# Antibody mutations at the surface of an anti-sigma-factor antagonist

The antibody Fv studied here covered a largely helical surface of the *Thermincola potens* anti-sigma-factor antagonist, where hydrophobic side chains lie beside acidic ones. All structures and binding effects below were predicted by computation, and none was measured.

Target sequence: MCMLQINRAETGETVQISLSGDLDISSVNIFRRCTDDLCSDAREIHFDLSGLEFIDSTGVGALAEMVDLLEGKGYKVKFTNITDDIYEILEIIGLPQWLGEEKFYRQNE

Starting antibody: VH: QVQLVQSGAEVKKPGSSVKVSCKASGGTYEFYVDSWVRQAPGQGLEWMGGIFPVFGLRNYAQKFQGRVTITADESTSTAYMELSSLRSEDTAVYYCARLEVDLSDNWEEYWGRGTLVTVSS VL: DIQMTQSPSTLSASVGDRVTITCRASEGIEKFLAWYQQKPGKAPKLLIYKASTLYSGVPSRFSGSRSGTEFTLTISSLQPDDFATYYCQQYKKIPQTFGGGTKVEIK

Backbone model:
């Protein structure tokens, strides 16, 4: 629905984190905790955004904060399966340009 | 409505440094990028670098890497560009520009009037 | 870095002429191109962003288009206020880069 749901799955050294629903001021704290207690073998964190229906400026800020946090800990970070609607919002803010386009993958990439 | 007020013209000797300020008034958007663009006399526009303060991000053109430092003081709404090891080729007008965006696809762009920096012996 | 090749470098035209300025990117930049107008002693003014979106307050005689990596600024009927230098700028990748400029002069 509009409530943010997060599913986490670990495969080898990759942690897949799938977001569904809305990432906004009401749900951002759910997102901020999604990498709590990562296993020591994890090297890459992949955020699957295919189920993300809405994001506001607080949500965009949370994505940037998460990249900074995880890269500071030595993880490689990617956002995958980004829908056209969400990607346009990220483009308006300029997030891929400033964080590195190699971290952002649209659907069918 | 944002107004960008830049510090005044400067005359500098080769090898010295210059620090140009750009004070913003009226802006309230959380998401903005401040960019620095220079223009040598009779020449085109050249992007030097920028700062995205809310994310703590700074990027510089490779040509200026190691000589330019772009900073922001959010408490005074002022951005700074410092260029060191000045050469005569650095004589130019230095512009600050601010792009403000929100998620309603509002694109607001503002430019300072420019700061002439003259490097001569 | 993405090179922006702008042409022509100088263009002579009369009031009422249709003026076309082109800019070619050295690699794909999608729609992330802006057009600026600059008059002597003044800061650049944004005309168009996202290749074809008219900036607020810009006269409708200005338009932009894209074909692959080639971008075009068109002034449908040149006015006296339009004699200026025009720059394209890509903002797809850092460092952002400008074209070399096109000076539109009175014929």
């Amino acid at each position: 629905m509009c409530m943010l749901q997060i599913n986490r799955a670990e495969t080898g050294e990759t942690v897949q984190i799938s977001l569904s629903g809305d990432l906004d001021i009401s749900s951002v704290n759910i997102f901020r905790r999604c990498t709590d207690d990562l296993c020591s073998d994890a090297r890459e964190i992949h955020f699957d955004l295919s189920g993300l229906e809405f994001i506001d400026s607080t949500g965009v800020g949370a994505l940037a904060e998460m990249v900074d946090l995880l890269e500071g800990k030595g993880y490689k970070v990617k956002f995958t399966n980004i829908t056209d609607d969400i990607y346009e919002i990220l483009e308006i803010i300029g997030l891929p340009q400033w964080l590195g386009e190699e971290k952002f993958y649209r659907q069918n990439e | 409505q944002v107004q960008l007020v830049q510090s005044g013209a400067e005359v500098k000797k080769p090898g010295s440094s210059v620090k140009v300020s750009c004070k913003a008034s009226g802006g309230t958007y959380e998401f903005y990028v401040d960019s620095w663009v220079r223009q040598a006399p009779g020449q085109g526009l050249e992007w030097m670098g920028g700062i995205f303060p809310v994310f703590g991000l700074r990027n510089y053109a490779q040509k200026f890497q190691g000589r330019v430092t772009i900073t922001a003081d959010e408490s005074t709404s002022t951005a700074y560009m410092e260029l060191s090891s000045l050469r005569s080729e650095d004589t130019a007008v230095y512009y600050c520009a601010r792009l403000e965006v929100d998620l309603s696809d509002n694109w607001e762009e503002y430019w300072g009037r420019g700061t002439l920096v003259t490097v001569s012996s | 870095d993405i090179q922006m090749t702008q042409s022509p470098s100088t263009l002579s035209a009369s009031v009422g002429d249709r003026v076309t300025i082109t800019c070619r990117a050295s690699e794909g930049i999608e729609k992330f191109l802006a057009w600026y107008q600059q008059k002597p002693g003044k800061a650049p003014k944004l005309l168009i962003y996202k290749a074809s979106t008219l900036y607020s307050g810009v006269p409708s005689r200005f338009s932009g288009s894209r074909s692959g990596t080639e971008f075009t600024l068109t002034i449908s009927s040149l006015q006296p206020d339009d004699f200026a230098t025009y720059y394209c700028q890509q903002y797809k990748k850092i460092p952002q880069t400008f074209g070399g400029g096109t000076k539109v002069e009175i014929k």

Numbering is sequential along each chain. H: and L: mark the antibody's heavy and light chains, and unprefixed residues belong to the target. Each trial was compared with the parent sequence, the best design up to that point.

## Trial 1: L:p.Lys31Asp

L:p.Lys31Asp was predicted to be neutral, so the parent sequence was kept. In CDR-L1, the lysine had only grazed Glu88 and Glu91, and the aspartate made no stable contact. A salt bridge and a like-charge pairing with Arg106 both disappeared nearby. This peripheral position apparently tolerated charge reversal.

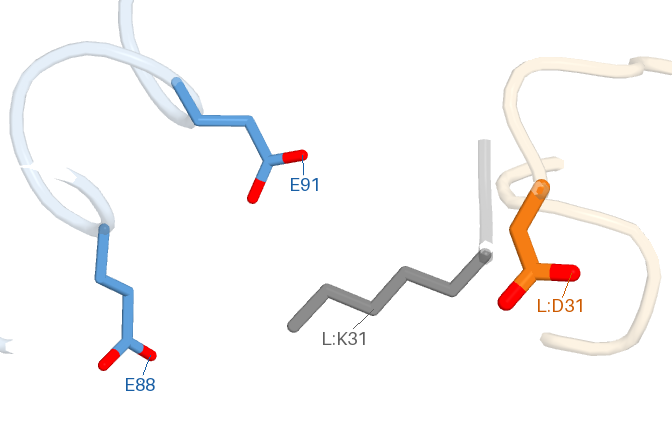
L:p.Lys31Asp near Glu88 and Glu91, with the old side chain gray, the new one orange and target residues blue. Dashes in these pictures mark polar contacts in a single prediction; the description keeps to bonds found in a majority of the models.

## Trial 2: H:p.Phe31Trp + H:p.Asn59Phe + H:p.Leu103Gln + L:p.Tyr91Phe

Together these mutations were predicted to diminish binding sharply. H:Phe31 had packed against Ser57 and Ile93, H:Asn59 against Trp98, and H:Leu103 against a patch including Ile89 and Ile93. L:Tyr91 had hydrogen-bonded through its backbone to Gln97. The variant could not be placed reliably, and no single mutation could be blamed.

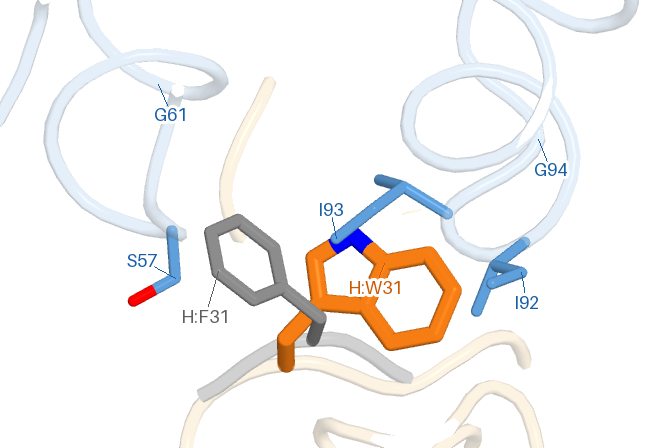
H:p.Phe31Trp overlaid on the parent pose, with Ser57, Gly61, Ile92, Ile93 and Gly94.

## Trial 3: H:p.Asp105Asn

Predicted affinity was lower with H:p.Asp105Asn. The CDR-H3 aspartate had rested against Ile92, whereas its uncharged counterpart yielded no dependable pose. That contact did not explain the loss, since the two side chains are similar in shape.

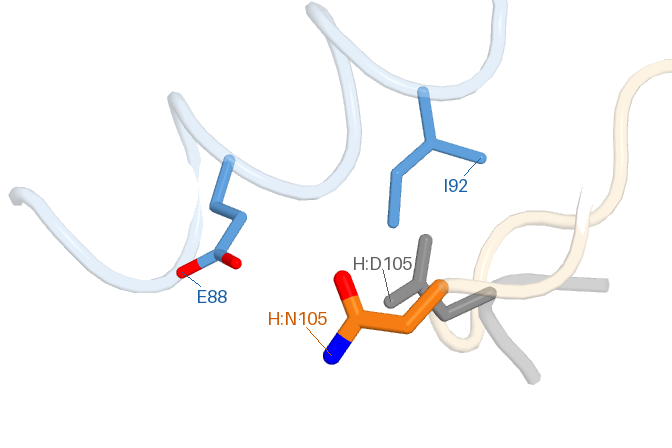
H:p.Asp105Asn overlaid on the parent pose, with Glu88 and Ile92.

## Trial 4: H:p.Val101Trp

H:p.Val101Trp was predicted to boost binding greatly and entered the parent sequence. The CDR-H3 valine had reached only Ile92. Tryptophan packed against both Ile92 and Ile93 and hydrogen-bonded to the Ile92 backbone. H:Asn59 also gained a hydrogen bond to the Trp98 backbone, although H:Phe55 and H:Leu103 lost some packing. The broad indole ring probably covered the hydrophobic patch more fully.

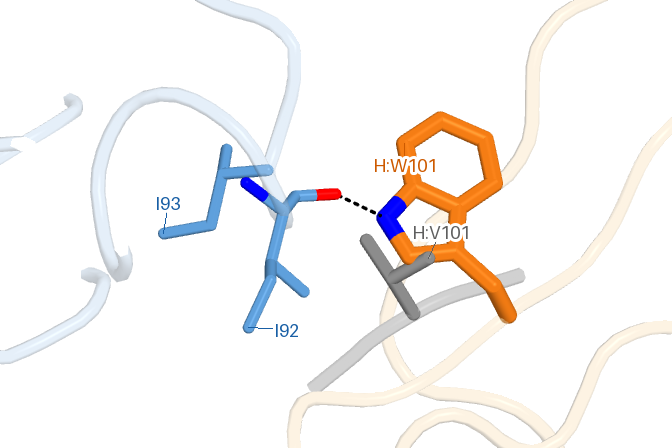
H:p.Val101Trp beside Ile92 and Ile93.

## Trial 5: H:p.Phe31Tyr + H:p.Leu57Ile + H:p.Arg58Glu + L:p.Lys92Pro

This combination underperformed in silico. The pose shifted, and H:Tyr31 exchanged Ser57 and Ile93 for packing on Gly61 and a hydrogen bond to Glu65. H:Ile57 kept Trp98 but lost Leu99, while position H:58 stayed marginal. L:Pro92 gave up the Glu101 salt bridge and formed a backbone hydrogen bond to Gln97. H:Phe55 also left Ile93, so reduced aromatic cover there may have contributed.

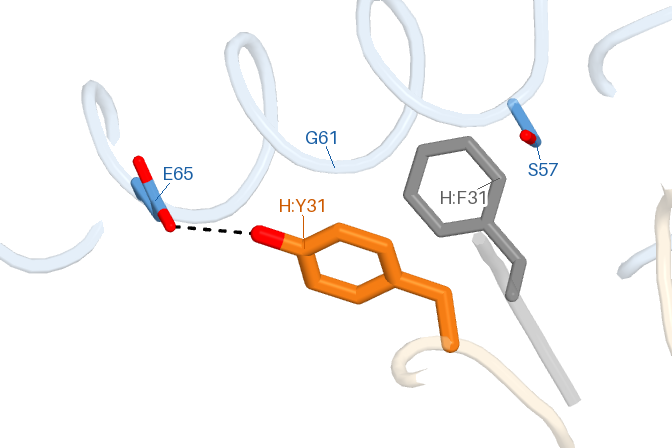
H:p.Phe31Tyr with Ser57, Gly61 and Glu65, the parent overlaid on the new pose.

## Trial 6: H:p.Val33Met + H:p.Leu57Asp + H:p.Leu103Tyr + L:p.Lys92Tyr

These mutations were jointly predicted to be neutral and were not retained. In a shifted pose, H:Met33 reached Gln97 as well as Trp98. H:Asp57 hydrogen-bonded to Trp98 but lost Leu99 and approached the like-charged Asp68. H:Tyr103 lost the leucine's packing on Ile93. L:Tyr92 replaced a salt bridge with packing and backbone-to-backbone hydrogen bonds at Glu101 and Glu102. Gains and losses may have cancelled.

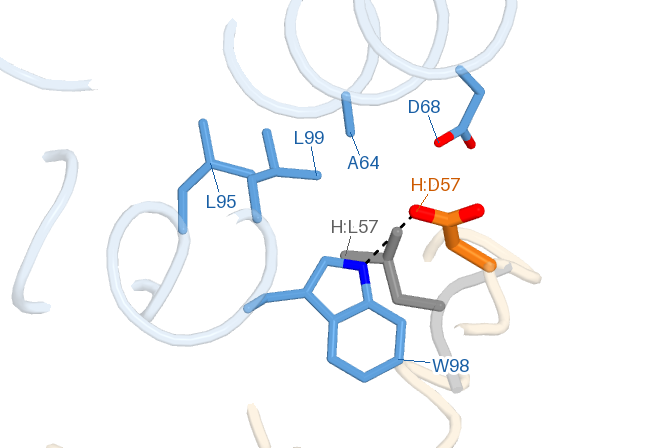
H:p.Leu57Asp with Ala64, Asp68, Leu95, Trp98 and Leu99.

## Trial 7: H:p.Leu57Phe + H:p.Asn59Val + H:p.Trp101Tyr + L:p.Tyr91Gln

The predicted effect of this set was strongly negative, and no credible pose emerged. H:Leu57 and H:Asn59 had both packed against Trp98, H:Trp101 had covered Ile92 and Ile93, and L:Tyr91 had contacted Gln97. Valine cannot reproduce asparagine's side-chain hydrogen bonding, and tyrosine offers less ring surface than tryptophan, but their individual costs were unresolved.

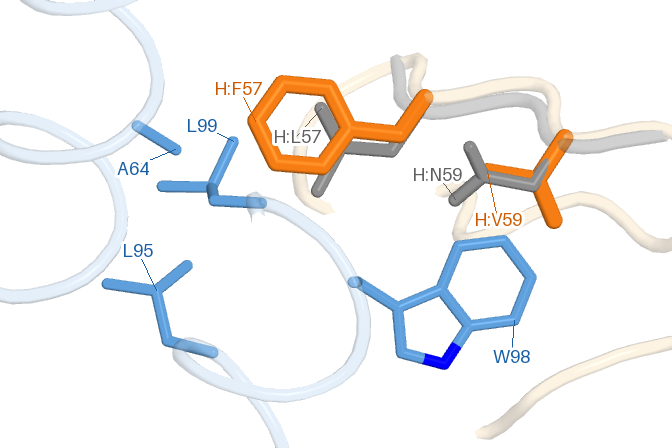
H:p.Leu57Phe + H:p.Asn59Val overlaid on the parent pose, with Ala64, Leu95, Trp98 and Leu99.

## Trial 8: H:p.Trp101Thr

H:p.Trp101Thr was predicted to be highly deleterious. Threonine touched only Ile92, losing Ile93 and the backbone hydrogen bond. The pose moved, and H:Asn59 lost its bond to Trp98. Like the original valine, this short side chain seemed too small for the patch.

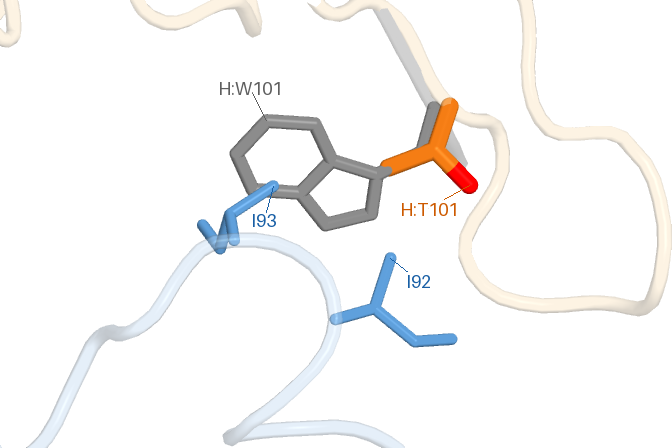
H:p.Trp101Thr with Ile92 and Ile93, the parent overlaid on the new pose.

## Trial 9: H:p.Phe52Ala

With H:p.Phe52Ala, predicted affinity was far lower and the antibody's placement became uncertain. The CDR-H2 phenylalanine had spanned Ile93 and Trp98. Removing its ring probably left a gap in the hydrophobic centre of the interface.

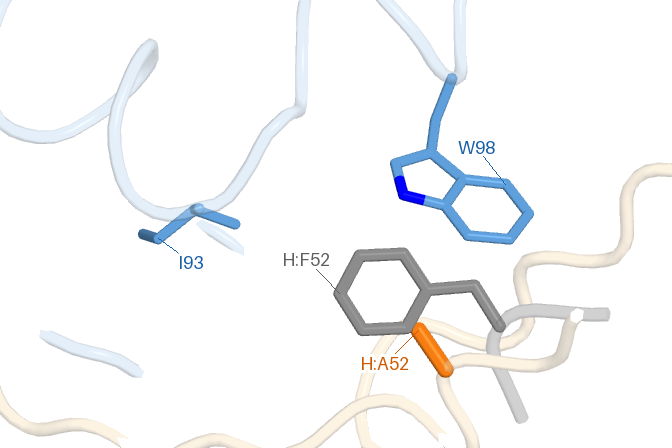
H:p.Phe52Ala near Ile93 and Trp98.

## Trial 10: H:p.Val33Met

Alone, H:p.Val33Met underperformed badly in silico. Both residues packed against Trp98 from CDR-H1, so the contacts offered no explanation. The longer methionine may have fitted poorly in this pose, with the other mutations and shifted pose of trial 6 offsetting the cost.

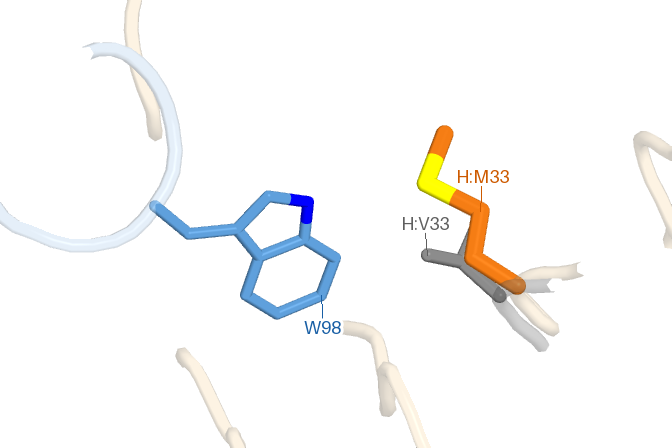
H:p.Val33Met beside Trp98.

## Trial 11: H:p.Gly50Asp

H:p.Gly50Asp was predicted to diminish binding severely. The CDR-H2 glycine had lain just within reach of Trp98, and the variant had no well-defined pose. Aspartate probably introduced bulk and charge where there was little room for either.

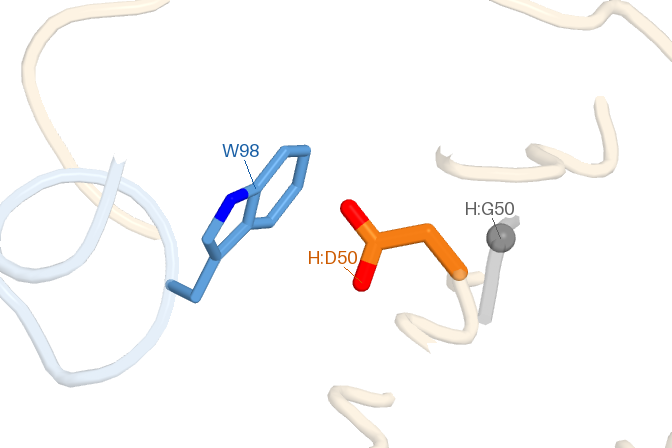
H:p.Gly50Asp near Trp98.

## Trial 12: H:p.Phe31Ile

The predicted effect of H:p.Phe31Ile was negative. Isoleucine still packed against Ser57 and Ile93, but neighbouring H:Glu30 lost its hydrogen bond to Ser57. A new salt bridge between L:Lys92 and Glu91 did not compensate. Phenylalanine's flat ring may have suited this surface better than a branched chain.

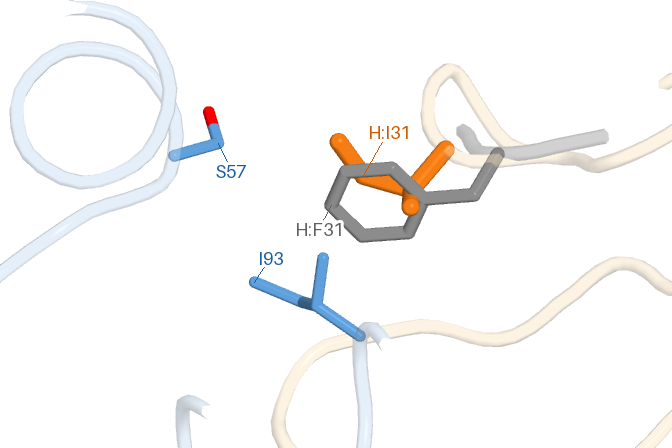
H:p.Phe31Ile beside Ser57 and Ile93.

## Trial 13: H:p.Val33Thr

H:p.Val33Thr was predicted to be beneficial and was carried forward. Threonine packed against Trp98 just as valine had, leaving the gain unexplained by contacts. Together with the methionine result, this suggested a preference for a compact side chain, with room for a hydroxyl.

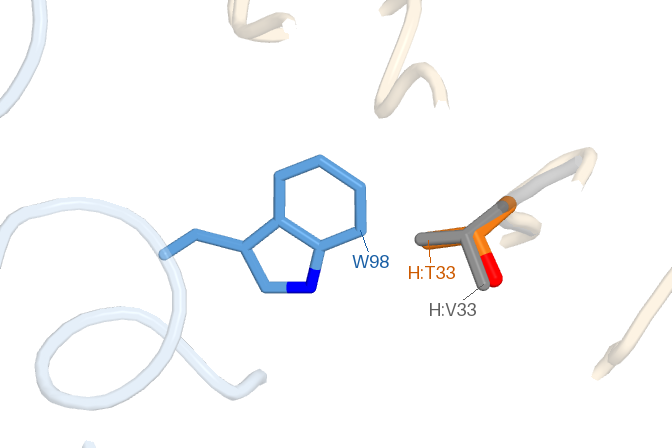
H:p.Val33Thr beside Trp98.

## Trial 14: H:p.Arg58Thr + L:p.Lys92Tyr + L:p.Ile94Lys + L:p.Gln96Trp

This combination outperformed the parent sequence in silico and replaced it. As in trial 6, the pose shifted and CDR-L3 residue L:Tyr92 traded the salt bridge for packing and backbone hydrogen bonds with Glu101 and Glu102. L:Trp96 packed against Gly100, where the glutamine had only brushed Gln97. L:Lys94 lost isoleucine's packing on Gln97 and Trp98 and approached the like-charged Lys103, while H:Thr58 remained marginal.

H:Trp101 gained Gln97 but lost its hydrogen bond to Ile92, which was therefore apparently dispensable. The new CDR-L3 contacts plausibly outweighed the losses, although no mutation was tested alone.

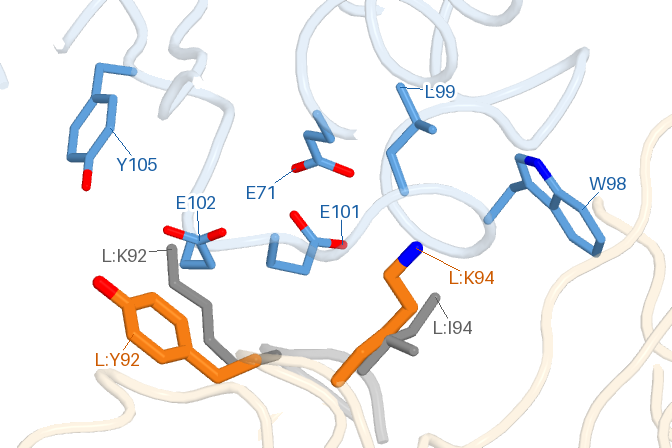
L:p.Lys92Tyr + L:p.Ile94Lys with Glu71, Trp98, Leu99, Glu101, Glu102 and Tyr105, the parent overlaid on the new pose.

## Trial 15: H:p.Phe52Tyr

H:p.Phe52Tyr left predicted affinity essentially unchanged and was not adopted. Tyrosine still packed against Trp98 but exchanged packing on Ile93 for a hydrogen bond to its backbone. Given the alanine result, the aromatic ring appeared to be what mattered.

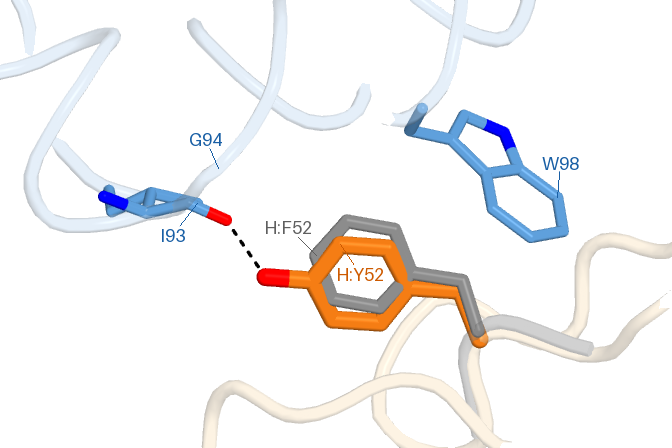
H:p.Phe52Tyr with Ile93, Gly94 and Trp98.

## Final design and target preferences

The best design carried H:p.Val33Thr + H:p.Arg58Thr + H:p.Val101Trp + L:p.Lys92Tyr + L:p.Ile94Lys + L:p.Gln96Trp. Its predicted affinity was far higher than that of the starting antibody, and its interface was modelled with confidence.

Final antibody: VH: QVQLVQSGAEVKKPGSSVKVSCKASGGTYEFYTDSWVRQAPGQGLEWMGGIFPVFGLTNYAQKFQGRVTITADESTSTAYMELSSLRSEDTAVYYCARLEWDLSDNWEEYWGRGTLVTVSS VL: DIQMTQSPSTLSASVGDRVTITCRASEGIEKFLAWYQQKPGKAPKLLIYKASTLYSGVPSRFSGSRSGTEFTLTISSLQPDDFATYYCQQYYKKPWTFGGGTKVEIK

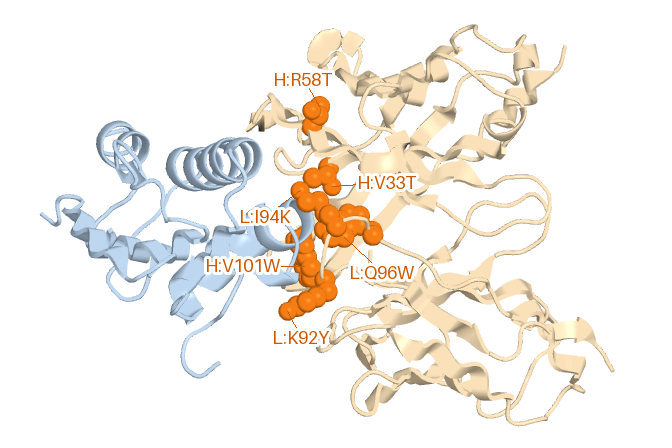
The final complex, with the target pale blue, the antibody pale orange and mutated side chains as orange spheres.

The predictions favored aromatic cover of the surface formed by Ile92, Ile93 and Trp98: tryptophan at H:101, phenylalanine at H:31, and phenylalanine or tyrosine at H:52. Beside Trp98, they favored compact threonine at H:33 and glycine at H:50. H:Phe55, H:Leu57 and H:Asn59 completed this part of the interface, though none was varied alone. Along Gly100 to Glu102, the preferred design used L:Tyr92 and L:Trp96 for packing and backbone pairing, with support only as part of a combination.

The predictions argued against small residues at H:52 or H:101, isoleucine at H:31, methionine alone at H:33, aspartate at H:50 and asparagine at H:105. Charge matching was a weaker guide, since the final design tolerated H:Asp105 near Glu91 and L:Lys94 near Lys103.